# Editing a minibinder against a bacterial GIY-YIG nuclease

The target is a GIY-YIG nuclease family protein from bacteria.

Target sequence: MYYVYILKLSNKQIYTGFTHNLRERIKQHQHGKAKFTSKRLPVELIHYEAYVRESDARRREKFLKTSEGKNLLKKQIRDILTEKETISMERCPSGLRSRSCPDIHRDTMGLS

Starting binder: SDLFDKLSPEEKREAKEMLRRMLEQLEAQGPGSENISFTFTAKEAALLMSPVGDAIMEVIELGTYKAQKRMIEELLAQ

Predicted structure:
Amino acid sequence: MYYVYILKLSNKQIYTGFTHNLRERIKQHQHGKAKFTSKRLPVELIHYEAYVRESDARRREKFLKTSEGKNLLKKQIRDILTEKETISMERCPSGLRSRSCPDIHRDTMGLS
Amino acid sequence: SDLFDKLSPEEKREAKEMLRRMLEQLEAQGPGSENISFTFTAKEAALLMSPVGDAIMEVIELGTYKAQKRMIEELLAQ
Repeated sequence: MYYVYILKLSNKQIYTGFTHNLRERIKQHQHGKAKFTSKRLPVELIHYEAYVRESDARRREKFLKTSEGKNLLKKQIRDILTEKETISMERCPSGLRSRSCPDIHRDTMGLS
Repeated sequence: SDLFDKLSPEEKREAKEMLRRMLEQLEAQGPGSENISFTFTAKEAALLMSPVGDAIMEVIELGTYKAQKRMIEELLAQ
């Protein structure tokens, strides 16, 4: 499997990466071993896509690094990017993103 | 999985909550899906940095719809 992954950085920007080994690569980012992201800790793995074929994964990675690709991804995963943990969402099923959550503040997405 | 079995009772509870949400996402993609994706909450992203995350990554690394679905269902049944 070939992985395209999305990290949310400490400055709220998203980072797109590619790897053959998702677990090892995420640990490298978390331990400050990756040049770009080491200055933007902590990082959060918020999304990944697994591809059977490397060429499909690399094409997707290249697209998601463009302004157009980033904007489309942000629309696809909008709710995760705007969710606030400080309110405690344990009462709202996270998989359904229930609109009955008691307090949902619109927040600025990390646009870059 | 060996990593799931080593989790504390609290860690297993957290892992199962995450696995249920992963199963919902997987089923929404459908059994014909060749390429699989998941989106994680901030709480889940934090869990991925803990021993819970090692067990979750073992499931993720199975890669295919069928293999991941079978493993998630087996772990949830424990």

Nothing here is measured in an assay: all structures and effects on binding are a model's predictions.

## Step 1: F40Q and E44T

The starting design is the reference. What happens when the binder takes F40Q in its strand and E44T in helix 3?

Result: The pair is predicted to impair binding. Binder F40 rests against target L45, I46 and Y48. Glutamine keeps the backbone pairing with I46 and hydrogen-bonds to Y48, but loses L45, and the binder shifts. Reduced hydrophobic packing is a plausible cause, though E44T, which has no steady target contact, may contribute.

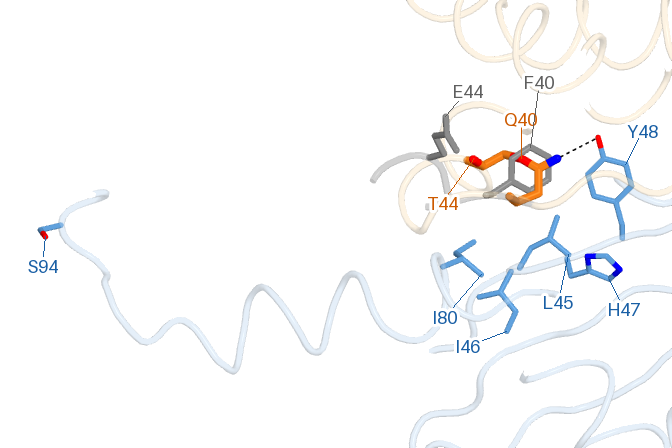
F40Q and E44T, with old side chains gray, new ones orange and target residues, including L45, I46 and Y48, blue. Dashes in these pictures mark polar contacts in a single prediction; only those that persist from model to model count as bonds in the text.

## Step 2: E44I

What does E44I, trading a charge for a hydrophobic group in binder helix 3, do alone?

Result: It underperforms badly in silico. Neither side chain holds onto the target, yet the binder moves and its E61 loses a salt bridge to target R23. Direct contacts do not explain this; the glutamate may support the binder's own structure.

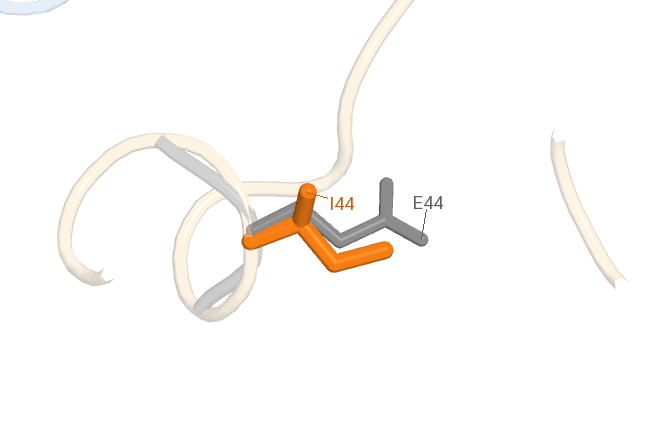
E44I, with the old binder laid onto the new pose and no target residue close enough to draw.

## Step 3: E24R and L48Y

How does the binder fare with E24R in helix 2 and L48Y in helix 3?

Result: These edits are predicted to impair binding. The new tyrosine meets target L45 just as leucine does, and binder position 24 has no lasting contact either way, so the cause is unclear.

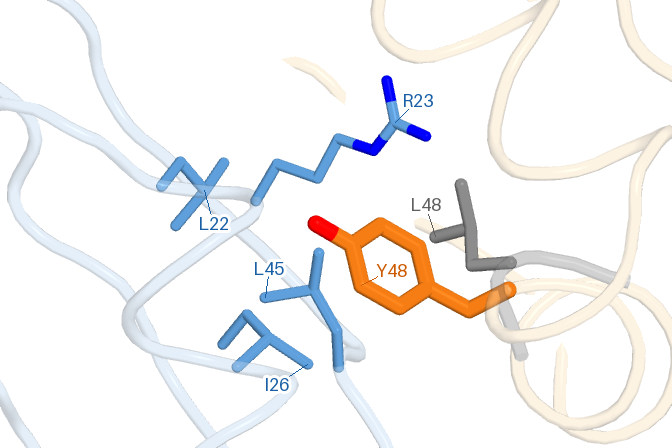
L48Y beside target L22, R23, I26 and L45.

## Step 4: R21E and M57L

What follows from R21E in binder helix 2 and M57L in helix 4?

Result: Predicted binding is about unchanged, and the reference stays. Leucine keeps methionine's contacts with target L22 and R23 and adds I26, while binder position 21 stays out of the interface. This patch appears to accept either hydrophobic side chain.

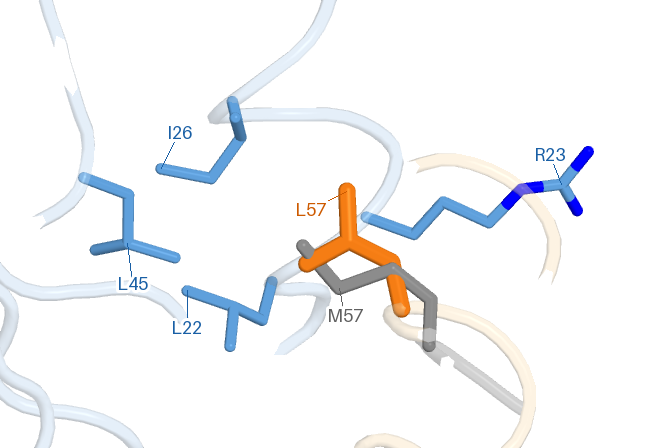
M57L among target L22, R23, I26 and L45.

## Step 5: R21S and T41I

What if the binder carries R21S with T41I, in the loop after its strand?

Result: The design underperforms in silico. Binder T41 only grazes target I80 and E83, whereas isoleucine settles against H47 and I77. However, the pose changes, binder T39 loses target I77 and I80, and binder F38 loses its backbone hydrogen bond to H47. The new packing may displace the old, although R21S is not ruled out.

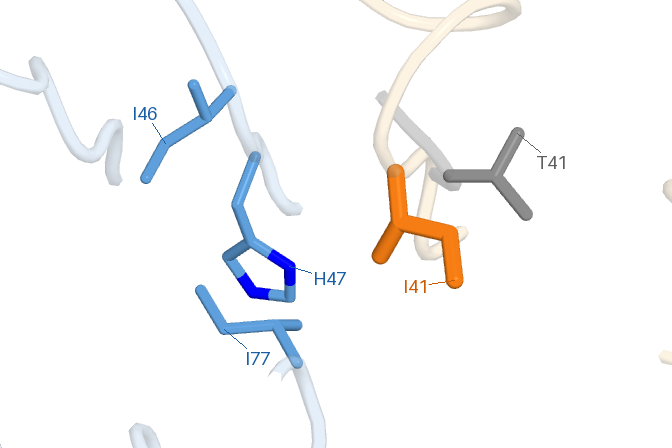
T41I near target I46, H47 and I77, with the old binder laid onto the new pose.

## Step 6: R21N and F40I

How do R21N and F40I, which makes the binder's strand residue aliphatic, compare with the reference?

Result: Together they are predicted to impair binding. Isoleucine still reaches target L45, I46 and Y48, and binder position 21 has no steady partner. Yet the binder shifts, losing helix 3 packing against target E44 and L45 and the salt bridge to target R23. Side-chain shape may help set the pose.

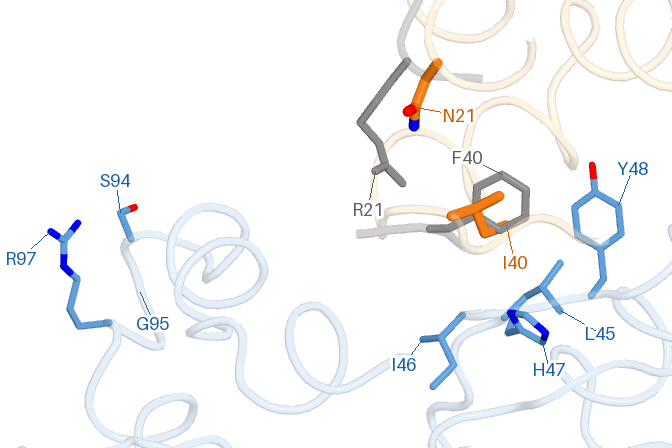
F40I and R21N, with target residues including L45, I46, H47 and Y48.

## Step 7: E17R and F40I

What happens when F40I comes instead with E17R in binder helix 2?

Result: This version also underperforms in silico. Binder position 17 makes no steady contact and isoleucine keeps the local packing, but the pose moves and the salt bridges to target K27 and R23 disappear. As the edit shared with step 6, F40I is the likelier cause.

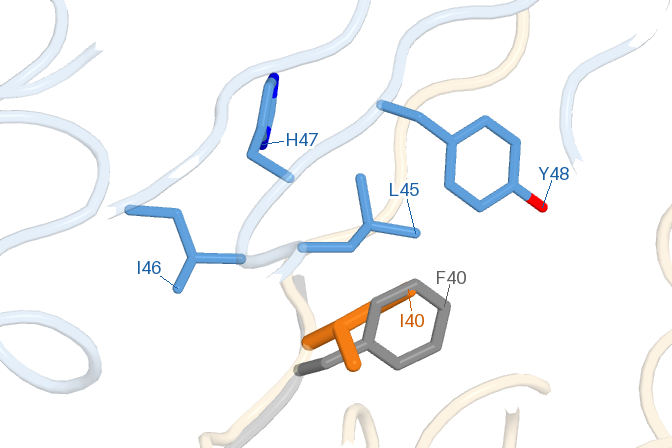
F40I against target L45, I46, H47 and Y48.

## Step 8: F40Y and D54Y

What comes of two binder tyrosines, F40Y in the strand and D54Y in helix 4?

Result: The combination is predicted to impair binding. Binder Y40 retains target I46 and Y48 but not L45. Binder Y54 gives up aspartate's salt bridge to target K27 and merely brushes R23 and Q30. Either loss could matter, despite new contacts elsewhere.

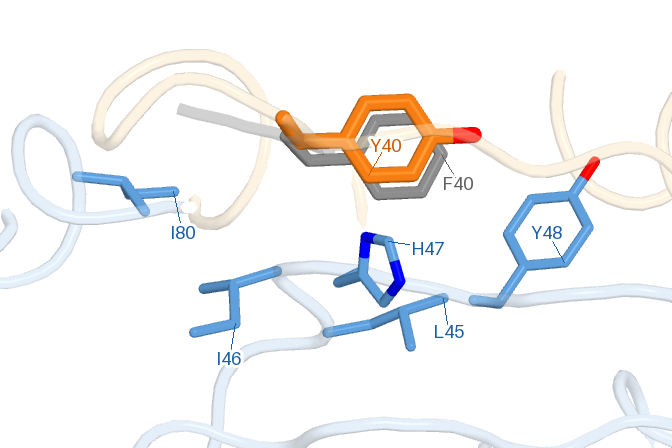
F40Y near target L45, I46, Y48 and I80.

## Step 9: F40K

How does the binder respond to a positive charge in its strand, from F40K alone?

Result: It underperforms the reference in silico. Lysine touches only target Y48, the binder shifts, and its backbone pairing with target I46 and Y48 is lost. This isolated edit suggests that phenylalanine's hydrophobic packing holds the paired strands together.

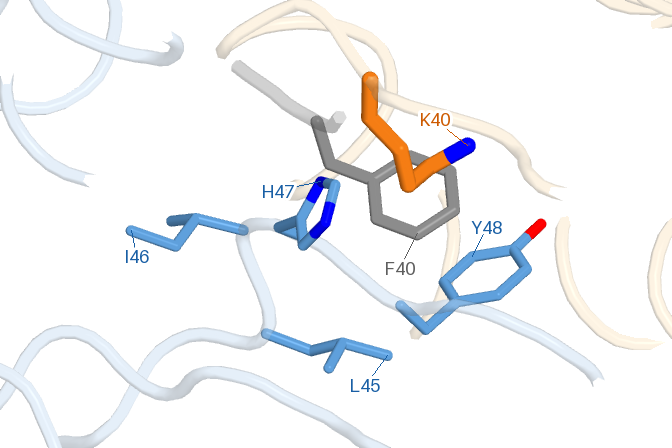
F40K beside target L45, I46, H47 and Y48.

## Step 10: M57R

What does M57R do in binder helix 4?

Result: It is predicted to impair binding severely. Methionine lies against target L22 and R23; with arginine, the model cannot place the binder reliably. A positive charge probably suits neither the hydrophobic leucine nor the like-charged arginine.

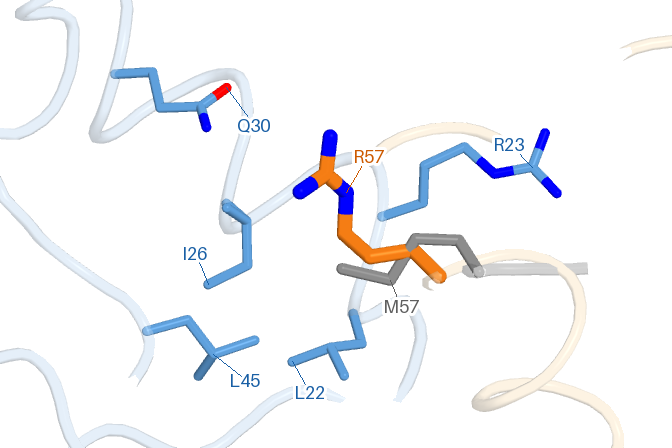
M57R with target L22, R23, I26, Q30 and L45.

## Step 11: N35F and M57R

What if M57R is joined by N35F, in the loop before the binder's strand?

Result: The pair underperforms by a wide margin in silico. In the reference, binder N35 touches target Y51 and hydrogen-bonds to the V52 backbone. The variant has no dependable pose, but M57R alone does that too, so little is learned about N35F.

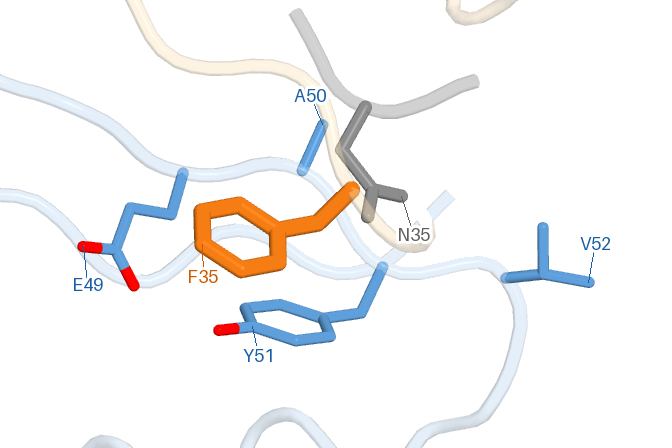
N35F near target E49, A50, Y51 and V52.

## Step 12: I36M and S37Q

How do the neighbouring edits I36M and S37Q in the binder's strand fare?

Result: They perform about like the reference in silico and are not kept. Methionine preserves the backbone pairing with target A50. Glutamine keeps serine's contact with target E49, adds H47 and hydrogen-bonds to Q76. Extra contacts need not mean better predicted binding.

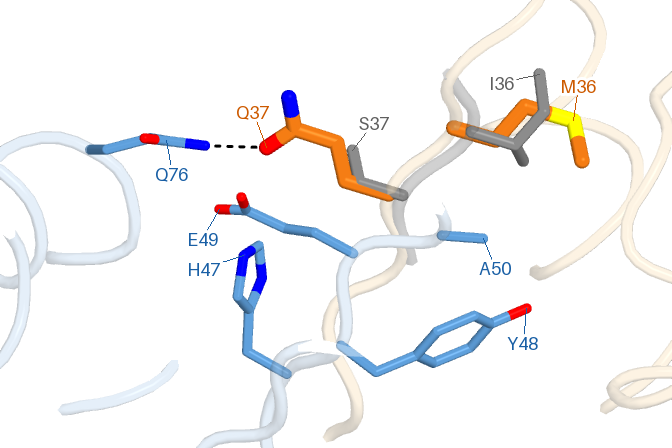
S37Q and I36M with target H47, E49, A50 and Q76.

## Step 13: F40W and K43E

What is the effect of F40W in the binder's strand with K43E in helix 3?

Result: These edits are predicted to impair binding greatly, and no trustworthy pose emerges. Tryptophan may be too bulky for phenylalanine's place against target L45, I46 and Y48. Binder K43 has no steady target contact, but its charge reversal could also contribute.

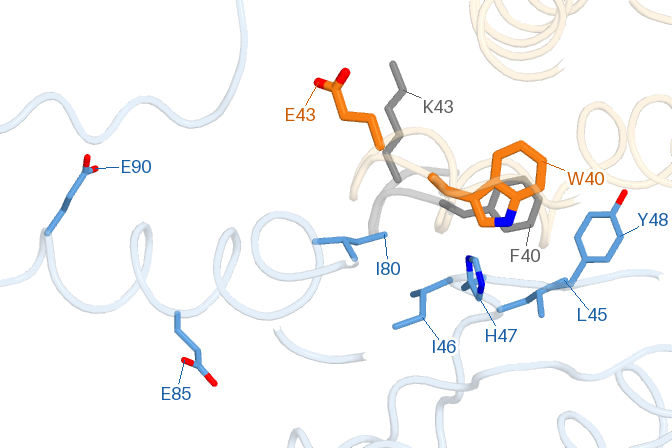
F40W and K43E with target residues including L45, I46, Y48 and E85.

## Step 14: I36R and P51R

What do two binder arginines do, I36R in the strand and P51R in helix 4?

Result: The design outperforms in silico and becomes the reference. Binder R36 keeps the backbone pairing with target A50, and position 51 has no steady contact before or after. Elsewhere, binder E58 gains a salt bridge to target R23 and binder E61 engages R23 more fully, while binder D54 loses target K27. Replacing proline may let helix 4 settle differently, but neither edit is tested alone.

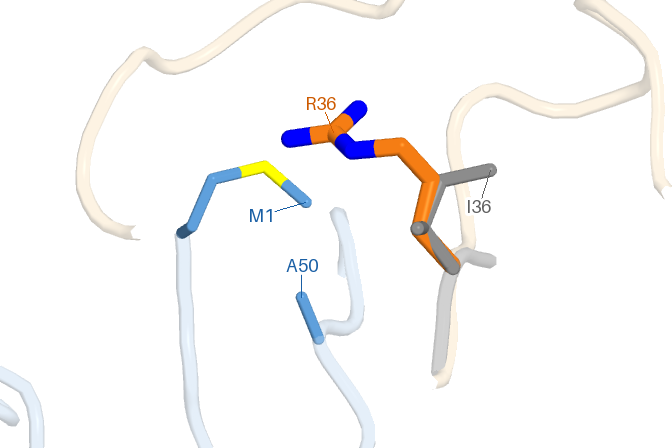
I36R near target M1 and A50.

## Step 15: R36K and A42R

On this new reference, what follows from R36K in the binder's strand and A42R in helix 3?

Result: Predicted binding stays about level, so neither edit is kept. Lysine preserves the pairing with target A50. Binder A42 has a backbone hydrogen bond to target E83; arginine instead leans on E83 and forms a salt bridge with target E44, but sits near target K8. Attraction and repulsion may cancel.

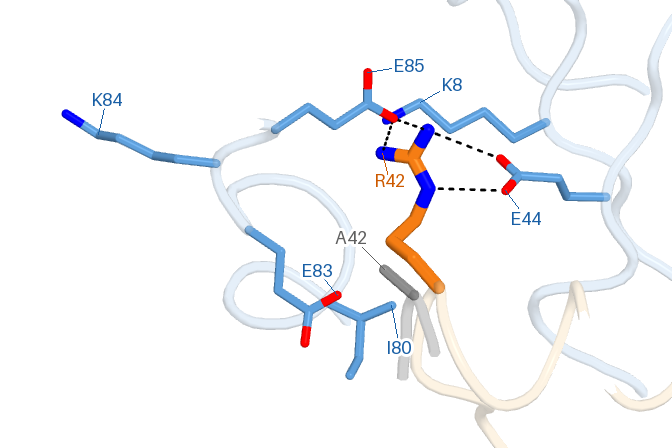
A42R among target residues including K8, E44 and E83.

## Step 16: T39I and L48D

What happens with T39I in the binder's strand and L48D in helix 3?

Result: The variant underperforms heavily in silico. Isoleucine keeps target I77 but loses I80 and threonine's hydrogen bond to H47. Aspartate replaces leucine's packing against target L45 with hydrogen bonds to Q30 and the L45 backbone, and binder E58 loses its salt bridge. The missing hydroxyl or a charge beside a hydrophobic surface could each be costly.

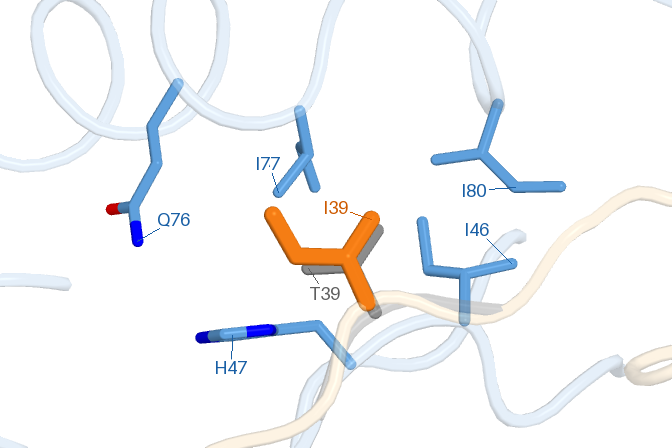
T39I near target H47, I77 and I80.

## Step 17: M49N

What does the shorter, polar side chain of M49N do in binder helix 3?

Result: It is predicted to improve binding and is carried forward. Methionine only skims target Q30, V43 and E44. Asparagine hydrogen-bonds to Q30 and the V43 backbone, and binder L48 gains a backbone hydrogen bond to Q30. A compact amide seems to suit these polar groups better.

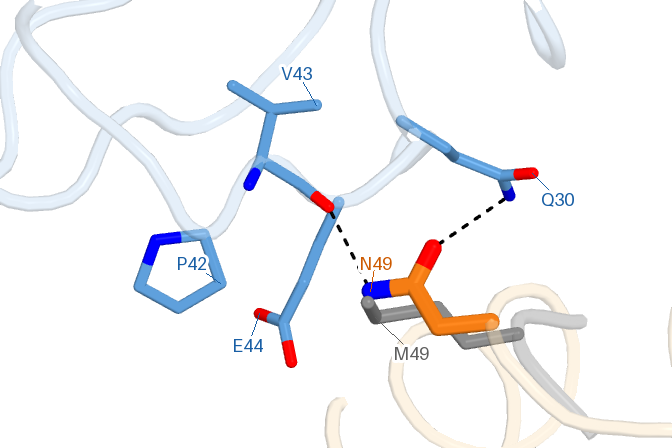
M49N with target Q30, P42, V43 and E44.

## The final design

The best design comes from step 17 and carries I36R, M49N and P51R. It far outperforms the start in silico, with a confidently predicted interface.

Final binder: SDLFDKLSPEEKREAKEMLRRMLEQLEAQGPGSENRSFTFTAKEAALLNSRVGDAIMEVIELGTYKAQKRMIEELLAQ

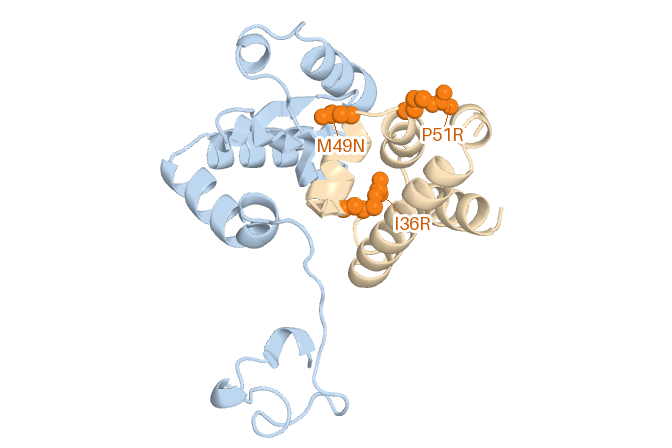
The final complex, with the target pale blue, the binder pale orange and side chains that differ from the start as orange spheres.

## What this target wants from a binder

The predictions favor a binder strand whose positions 36, 38 and 40 pair with the backbone of target A50, Y48 and I46. Position 36 accepts several side chains, while position 40 does best with phenylalanine. Alongside, the best design keeps N35 against target Y51, F38 against target Y48 and T39 hydrogen-bonded to target H47.

In the binder's helices, they favor leucine at 48 against target L45, methionine or leucine at 57 against target L22, and asparagine at 49 for target Q30 and V43. Binder I60 covers target Y48, and glutamates at 58 and 61 meet target R23.

They argue against replacing binder F40, placing charge at the hydrophobic positions 40, 57 and probably 48, and assuming that a residue without target contacts, such as binder E44, is free to change.